The target is a tail assembly chaperone from unclassified Caudoviricetes.

Target sequence: MASTKNEVPDFDALEGHEIFKPVDTLRPSQRLRLTAKVLPMVDDSDEFTDENMAVLADMTEFLEDNGYIADLDAWTRFFSTHGIEGAITLATAYAGEATGAKQ

Starting minibinder sequence: MLSERERRLARYSIYRLFFILIRRALERGRSGGAELLFRYVRYYEPDFERYIDEVISDPAARERYRRLLRRFLERFA

All structures and binding outcomes here are computed predictions, and none has been tested by experiment.

## Variant 1: positions 17 and 32

The Leu17→Ala/Gly32→Pro variant's predicted grip on the target is tighter than the starting design's. In the binder's first helix, Leu17 lies against target Met41, Leu56, Met59 and Thr92, whereas alanine reaches only Leu56. Pro32, at the start of the second helix, brushes target Thr81 and His82. Proline may steady that helix, or alanine may relieve crowding, but the contacts do not explain the gain. This variant becomes the parent, the design on which further substitutions are made.

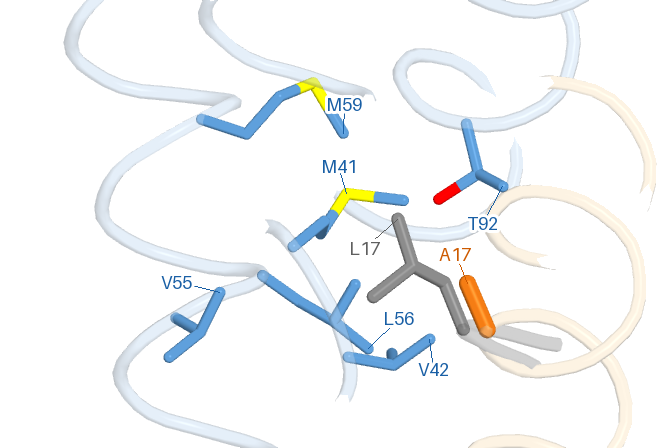
Leu17→Ala near target Met41, Leu56, Met59 and Thr92, with the old side chain gray, the new one orange and target residues blue. Throughout, dashed lines are the polar contacts of just the one model drawn; a bond that most other predictions lack is treated as absent in the text.

## Variant 2: positions 17, 20 and 46

With Ala17→Leu/Ile20→Leu/Pro46→Leu, predicted binding comes out weaker than the parent's. Binder Leu17 regains target Met41 and Thr92, but Leu20 keeps only target Phe48 and Asn52, giving up Met53 and Leu56. Binder position 46 has little contact either way. Leucine and isoleucine differ in branching, so equal size need not mean equal fit. The parent stays.

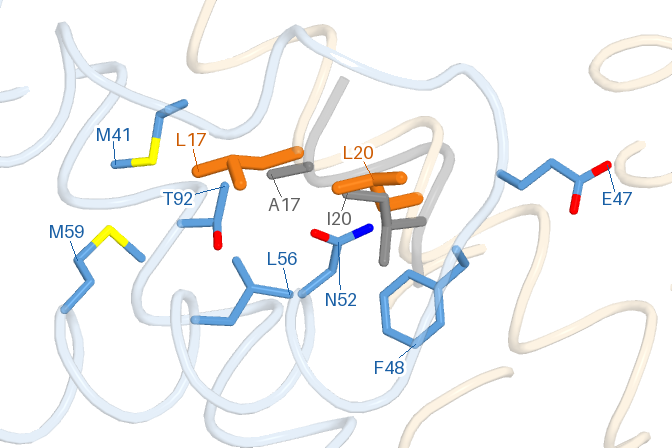
Ile20→Leu and Ala17→Leu near target Met41, Phe48, Asn52 and Leu56.

## Variant 3: positions 27, 36 and 65

Glu27→Arg/Leu36→Tyr/Tyr65→Arg makes predicted binding stronger. Like the leucine before it, Tyr36 in the binder's second helix touches target Phe78 and Thr89. It also reaches Leu14, Glu15, His82 and Leu90, and hydrogen-bonds to the Glu15 backbone. In the third helix, binder position 65 trades packing on target Phe48 for a salt bridge with Asp46, while Arg27 finds no steady partner.

Both the larger ring and the charge pair plausibly help. All three substitutions carry forward.

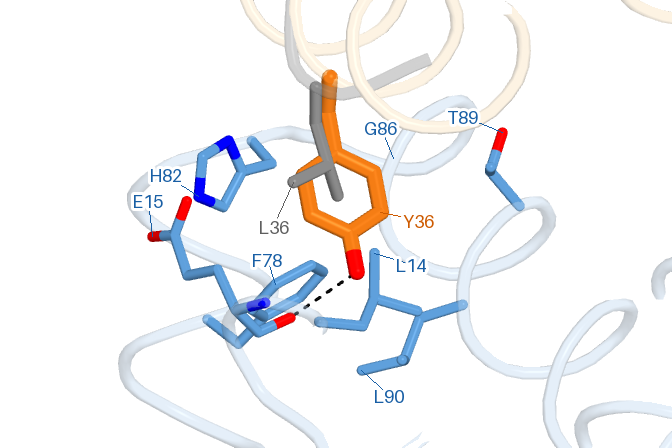
Leu36→Tyr among target Leu14, Glu15, Phe78, His82 and Thr89.

## Variant 4: positions 18, 36 and 64

The Phe18→Gln/Tyr36→Ala/Arg64→Phe variant looks, in prediction, like a far worse binder than the parent, and no reliable complex emerges. In the parent, Phe18 covers target Thr92 and Ala93, Tyr36 fills the site around target Phe78, and Arg64 pairs with target Asp46. Removing the rings and the charge together leaves the cause unresolved. The parent is kept.

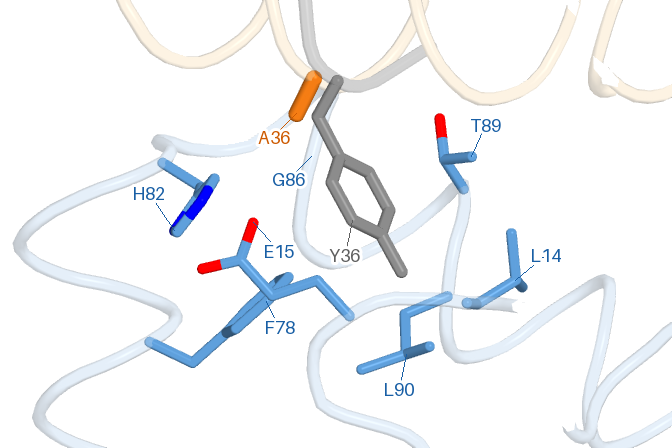
Tyr36→Ala near target Leu14, Glu15, Phe78 and His82.

## Variant 5: positions 2 and 24

Carrying Leu2→Asn/Arg24→Asn, the binder roughly matches the parent in predicted binding. Its N-terminal loop lets go of target Leu32, Thr35 and Thr99. Binder Asn24 keeps target Met53 but loses Phe48 and the salt bridge with Glu85. These contacts seem dispensable, although new packing of binder Ile20 on target Leu56 may compensate. Neither substitution is retained.

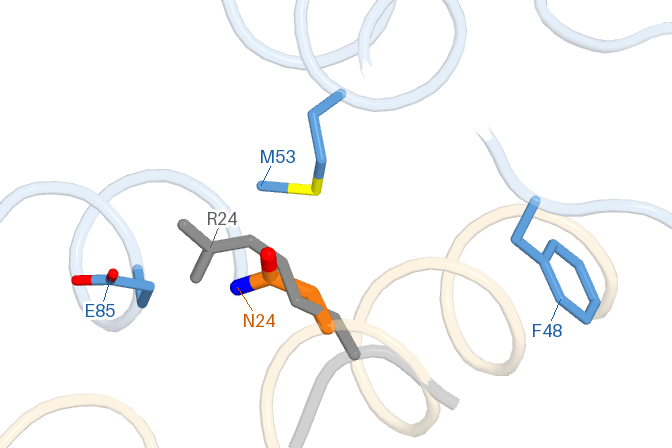
Arg24→Asn beside target Phe48, Met53 and Glu85.

## Variant 6: positions 14, 23 and 32

Once Ile14→Val/Arg23→Lys/Pro32→Leu is made, the modelled interaction is undermined. Binder Ile14 spans target Val38, Thr92, Ala95, Gly96 and Ala101, but the shorter valine reaches only Gly96. Binder Lys23 shifts to target Phe48, losing arginine's hydrogen bond to the Asp46 backbone, and Leu32 only grazes target His82. Even conservative substitutions can shed contacts. The parent stands.

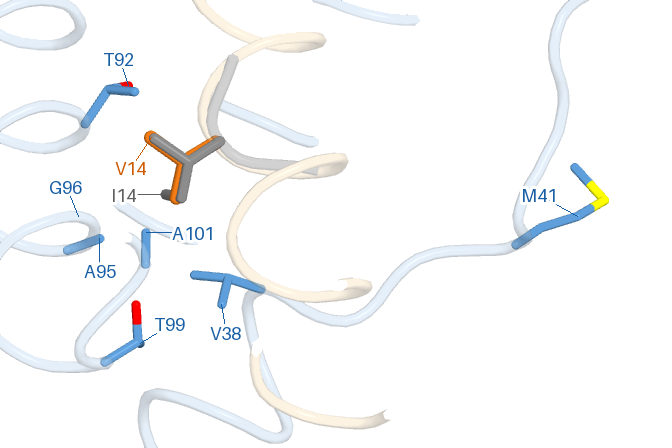
Ile14→Val near target Val38, Thr92, Ala95 and Gly96.

## Variant 7: positions 23, 40 and 65

The Arg23→Ala/Tyr40→Asn/Arg65→Glu variant's predicted hold is far looser than the parent's, with no trustworthy placement on the target. In the parent, both arginines engage target Asp46, which a glutamate would be expected to repel. Binder Tyr40 rests on target Leu14 and Ala93 and hydrogen-bonds to Lys102, a span probably beyond asparagine. All three substitutions are dropped.

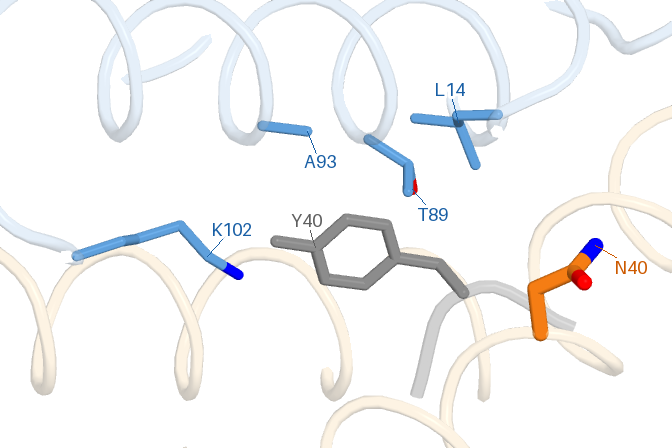
Tyr40→Asn near target Leu14, Ala93 and Lys102, with the variant laid onto the parent's pose.

## Variant 8: positions 9, 24 and 37

With Leu9→Ala/Arg24→Trp/Leu37→Lys, computed binding comes out stronger than the parent's. Binder Trp24 keeps target Phe48, Met53 and Glu85 and adds Ile84 and Ile88, a largely nonpolar surface suited to its broad ring. Arginine's salt bridge with target Glu85 goes, but binder Lys37 forms its own while still touching target Thr89. Binder position 9 remains marginal.

The gain may come from this division of labor, with one residue packing and another pairing with the charge. This variant is the new parent.

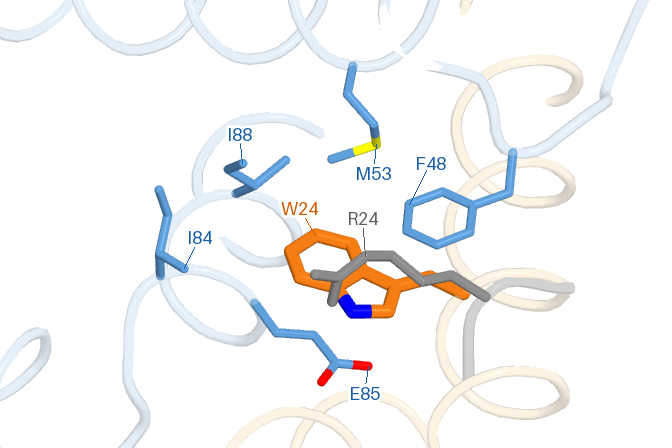
Arg24→Trp among target Phe48, Met53, Ile84, Glu85 and Ile88.

## Variant 9: positions 15, 31 and 40

Tyr15→Arg/Ser31→Arg/Tyr40→Arg makes predicted binding much weaker, leaving no dependable model of the complex. Both of the parent's tyrosines contact target Lys102, so arginines here may meet repulsion as well as forfeit ring packing. Binder Ser31, in the loop between the first two helices, hydrogen-bonds to target Glu85, perhaps with little room for a long side chain. The parent is unchanged.

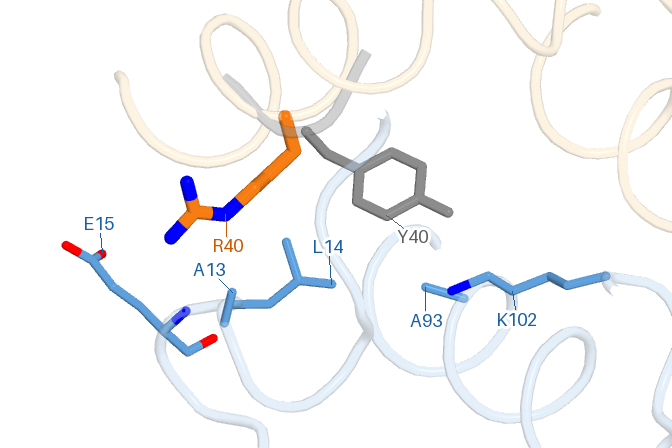
Tyr40→Arg near target Leu14, Glu15, Ala93 and Lys102.

## Variant 10: positions 12 and 18

The Tyr12→His/Phe18→Trp variant looks like neither a better nor a worse binder in prediction. Binder His12 preserves the hydrogen bond to target Asp44. Trp18 keeps target Thr92 and Ala93 and adds Thr89, while binder Ile14 and Leu21 lose target Thr92 and Ile88, respectively. Both positions appear to accept another ring without net benefit, and the parent stays.

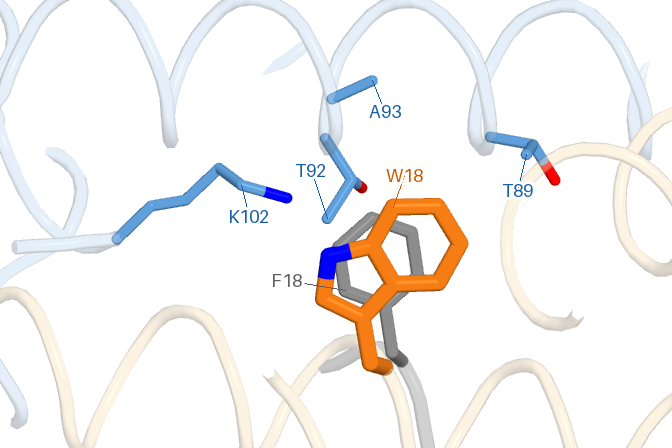
Phe18→Trp against target Thr89, Thr92 and Ala93.

## Variant 11: positions 1, 13 and 24

The binder carrying Met1→Gly/Ser13→Ala/Trp24→Tyr is predicted to underperform the parent. Its Tyr24 still touches target Phe48, Met53 and Glu85, but not Ile84 or Ile88, which suggests that tryptophan's extra reach is useful. However, binder Ala13 also loses a hydrogen bond to the target Val38 backbone, and Gly1 loses target Pro28, so the cost may be shared. None of these is kept.

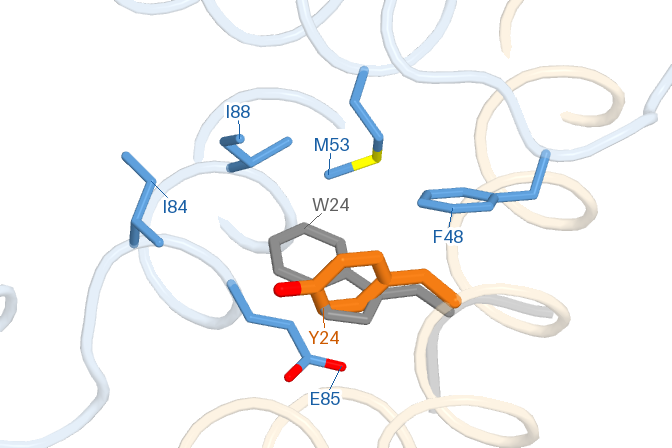
Trp24→Tyr near target Phe48, Met53, Ile84 and Ile88.

## Variant 12: positions 16, 20 and 50

Once Arg16→Glu/Ile20→Met/Arg50→Phe is made, the predicted interaction is preserved at about the parent's level. Binder Glu16 touches only target Val42, losing arginine's hydrogen bonds to the Asp43 and Ser45 backbone. Flexible Met20 keeps target Asn52 and Leu56 and exchanges Asp46 for Met41 and Val42, possibly offsetting that loss. Binder Phe50 makes no steady contact. The parent is retained.

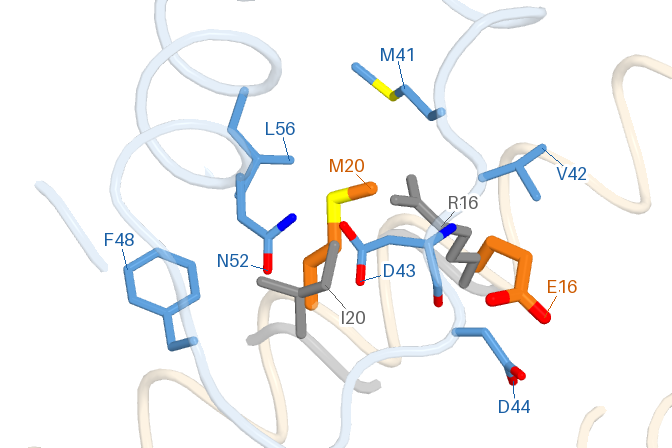
Ile20→Met and Arg16→Glu near target Met41, Val42, Asp43 and Leu56.

## Variant 13: positions 33 and 36

The Gly33→Leu/Tyr36→Arg variant's modelled grip is far looser than the parent's, and no credible bound arrangement is found. In the parent's second helix, Gly33 makes a backbone-to-backbone hydrogen bond with target His82, a close approach that a side chain could obstruct. Arginine at binder position 36 would also put a charge against nonpolar target Leu14, Phe78 and Leu90. Both substitutions are discarded.

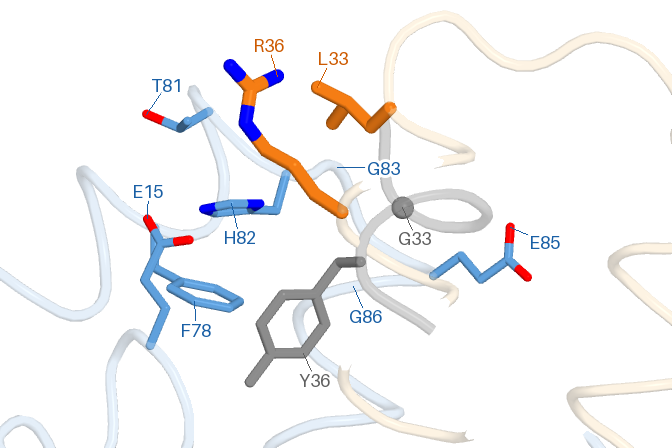
Tyr36→Arg and Gly33→Leu near target Glu15, Phe78, His82 and Gly86.

## Variant 14: positions 19 and 47

With Phe19→Tyr/Asp47→Pro, predicted binding comes out far weaker than the parent's. Binder Tyr19 loses phenylalanine's contact with target Asp46, and binder Arg16 slips from target Asp43, Ser45 and Asp46. Pro47 touches target Val8, but proline lacks the backbone NH that a helix relies on and may distort the binder's second helix. The contacts alone do not account for so large a drop. The parent remains.

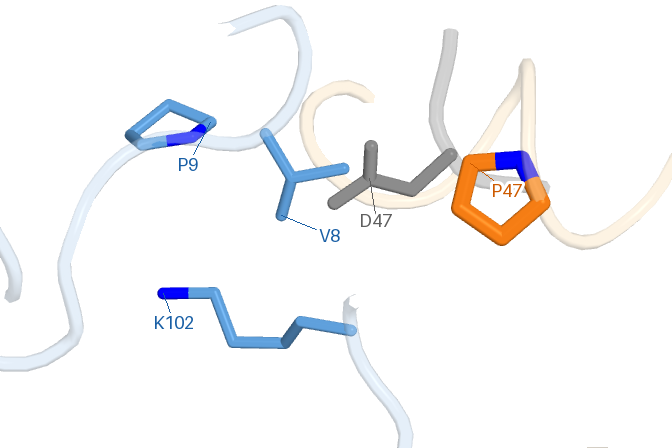
Asp47→Pro near target Val8, Pro9 and Lys102.

## Variant 15: positions 33 and 36

Gly33→Leu/Tyr36→Phe makes computed binding much weaker. Binder Leu33 lies against target Glu85 and Gly86, and the backbone bond with His82 is gone. Binder Phe36 keeps target Leu14 and Thr89 and adds Ala93, but loses Phe78, His82, Leu90 and the hydrogen bond to Glu15.

Leu33 is shared with variant 13, so its bulk may be displacing the helix. Both variants also replace Tyr36, however, so neither isolates the cause. The parent is kept.

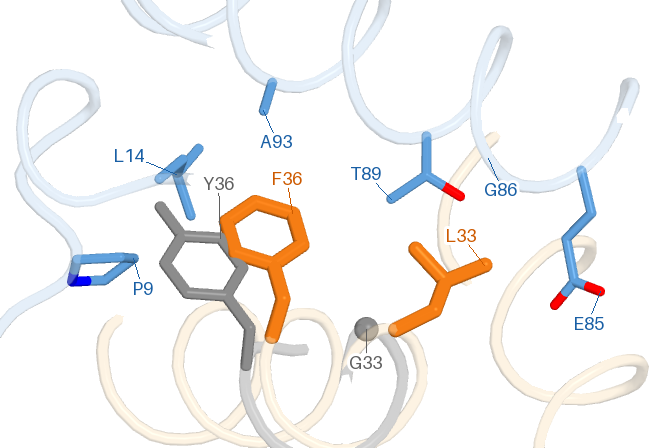
Tyr36→Phe and Gly33→Leu near target Leu14, Glu85, Gly86 and Thr89, with the parent laid onto the variant's pose.

## Variant 16: positions 19, 20 and 39

The Phe19→Leu/Ile20→Leu/Arg39→Gly variant looks like a far worse binder than the parent in prediction. Binder positions 19 and 20 both lose target Asp46, although Leu20 gains Phe48 and Met53. Binder Gly39 gives up a salt bridge with target Glu15 and may loosen the second helix, while binder Arg23 loses its bridge with target Glu47. As in variant 14, replacing Phe19 accompanies a poorer hold on the target's acidic loop. These substitutions are set aside.

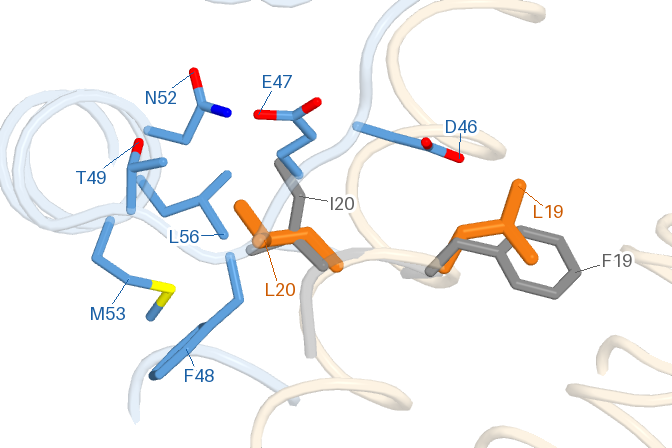
Ile20→Leu and Phe19→Leu near target Asp46, Phe48, Asn52 and Leu56.

## The resulting design

Variant 8 is the best overall, with a confidently modelled interface and far better predicted binding than the starting design. It carries Leu9→Ala/Leu17→Ala/Arg24→Trp/Glu27→Arg/Gly32→Pro/Leu36→Tyr/Leu37→Lys/Tyr65→Arg.

Final sequence: MLSERERRAARYSIYRAFFILIRWALRRGRSPGAEYKFRYVRYYEPDFERYIDEVISDPAARERRRRLLRRFLERFA

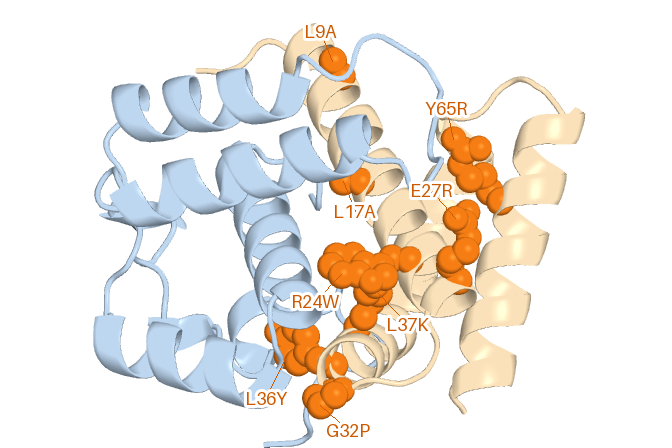
The final complex, with the target pale blue, the binder pale orange and side chains that differ from the start as orange spheres.

## What this target wants

Since substitutions always come in groups, preferences at single positions are inferences. On the binder's first helix, the predictions favor nonpolar side chains of the appropriate reach: Ile14 at target Val38 and Ala95, an aromatic residue 18 over target Thr92 and Ala93, and Trp24 between target Phe48 and Ile88. Binder position 17 can be small, and position 20 fares better with isoleucine or methionine than with leucine.

On the second helix, they favor Pro32 and Gly33 close to target His82, with tyrosines at binder positions 36 and 40 providing both packing and hydrogen bonds. Positive charge suits the target's acidic residues: binder Lys37 pairs with target Glu85, Arg39 with Glu15, and Arg23, Arg64 and Arg65 with Asp46, which binder Phe19 also touches.

The predictions disfavor bulk at binder position 33, proline at 47, and replacing Phe19, Tyr36 or Tyr40. They also argue against placing like charges together, whether an acid facing target Asp46 or arginines beside target Lys102.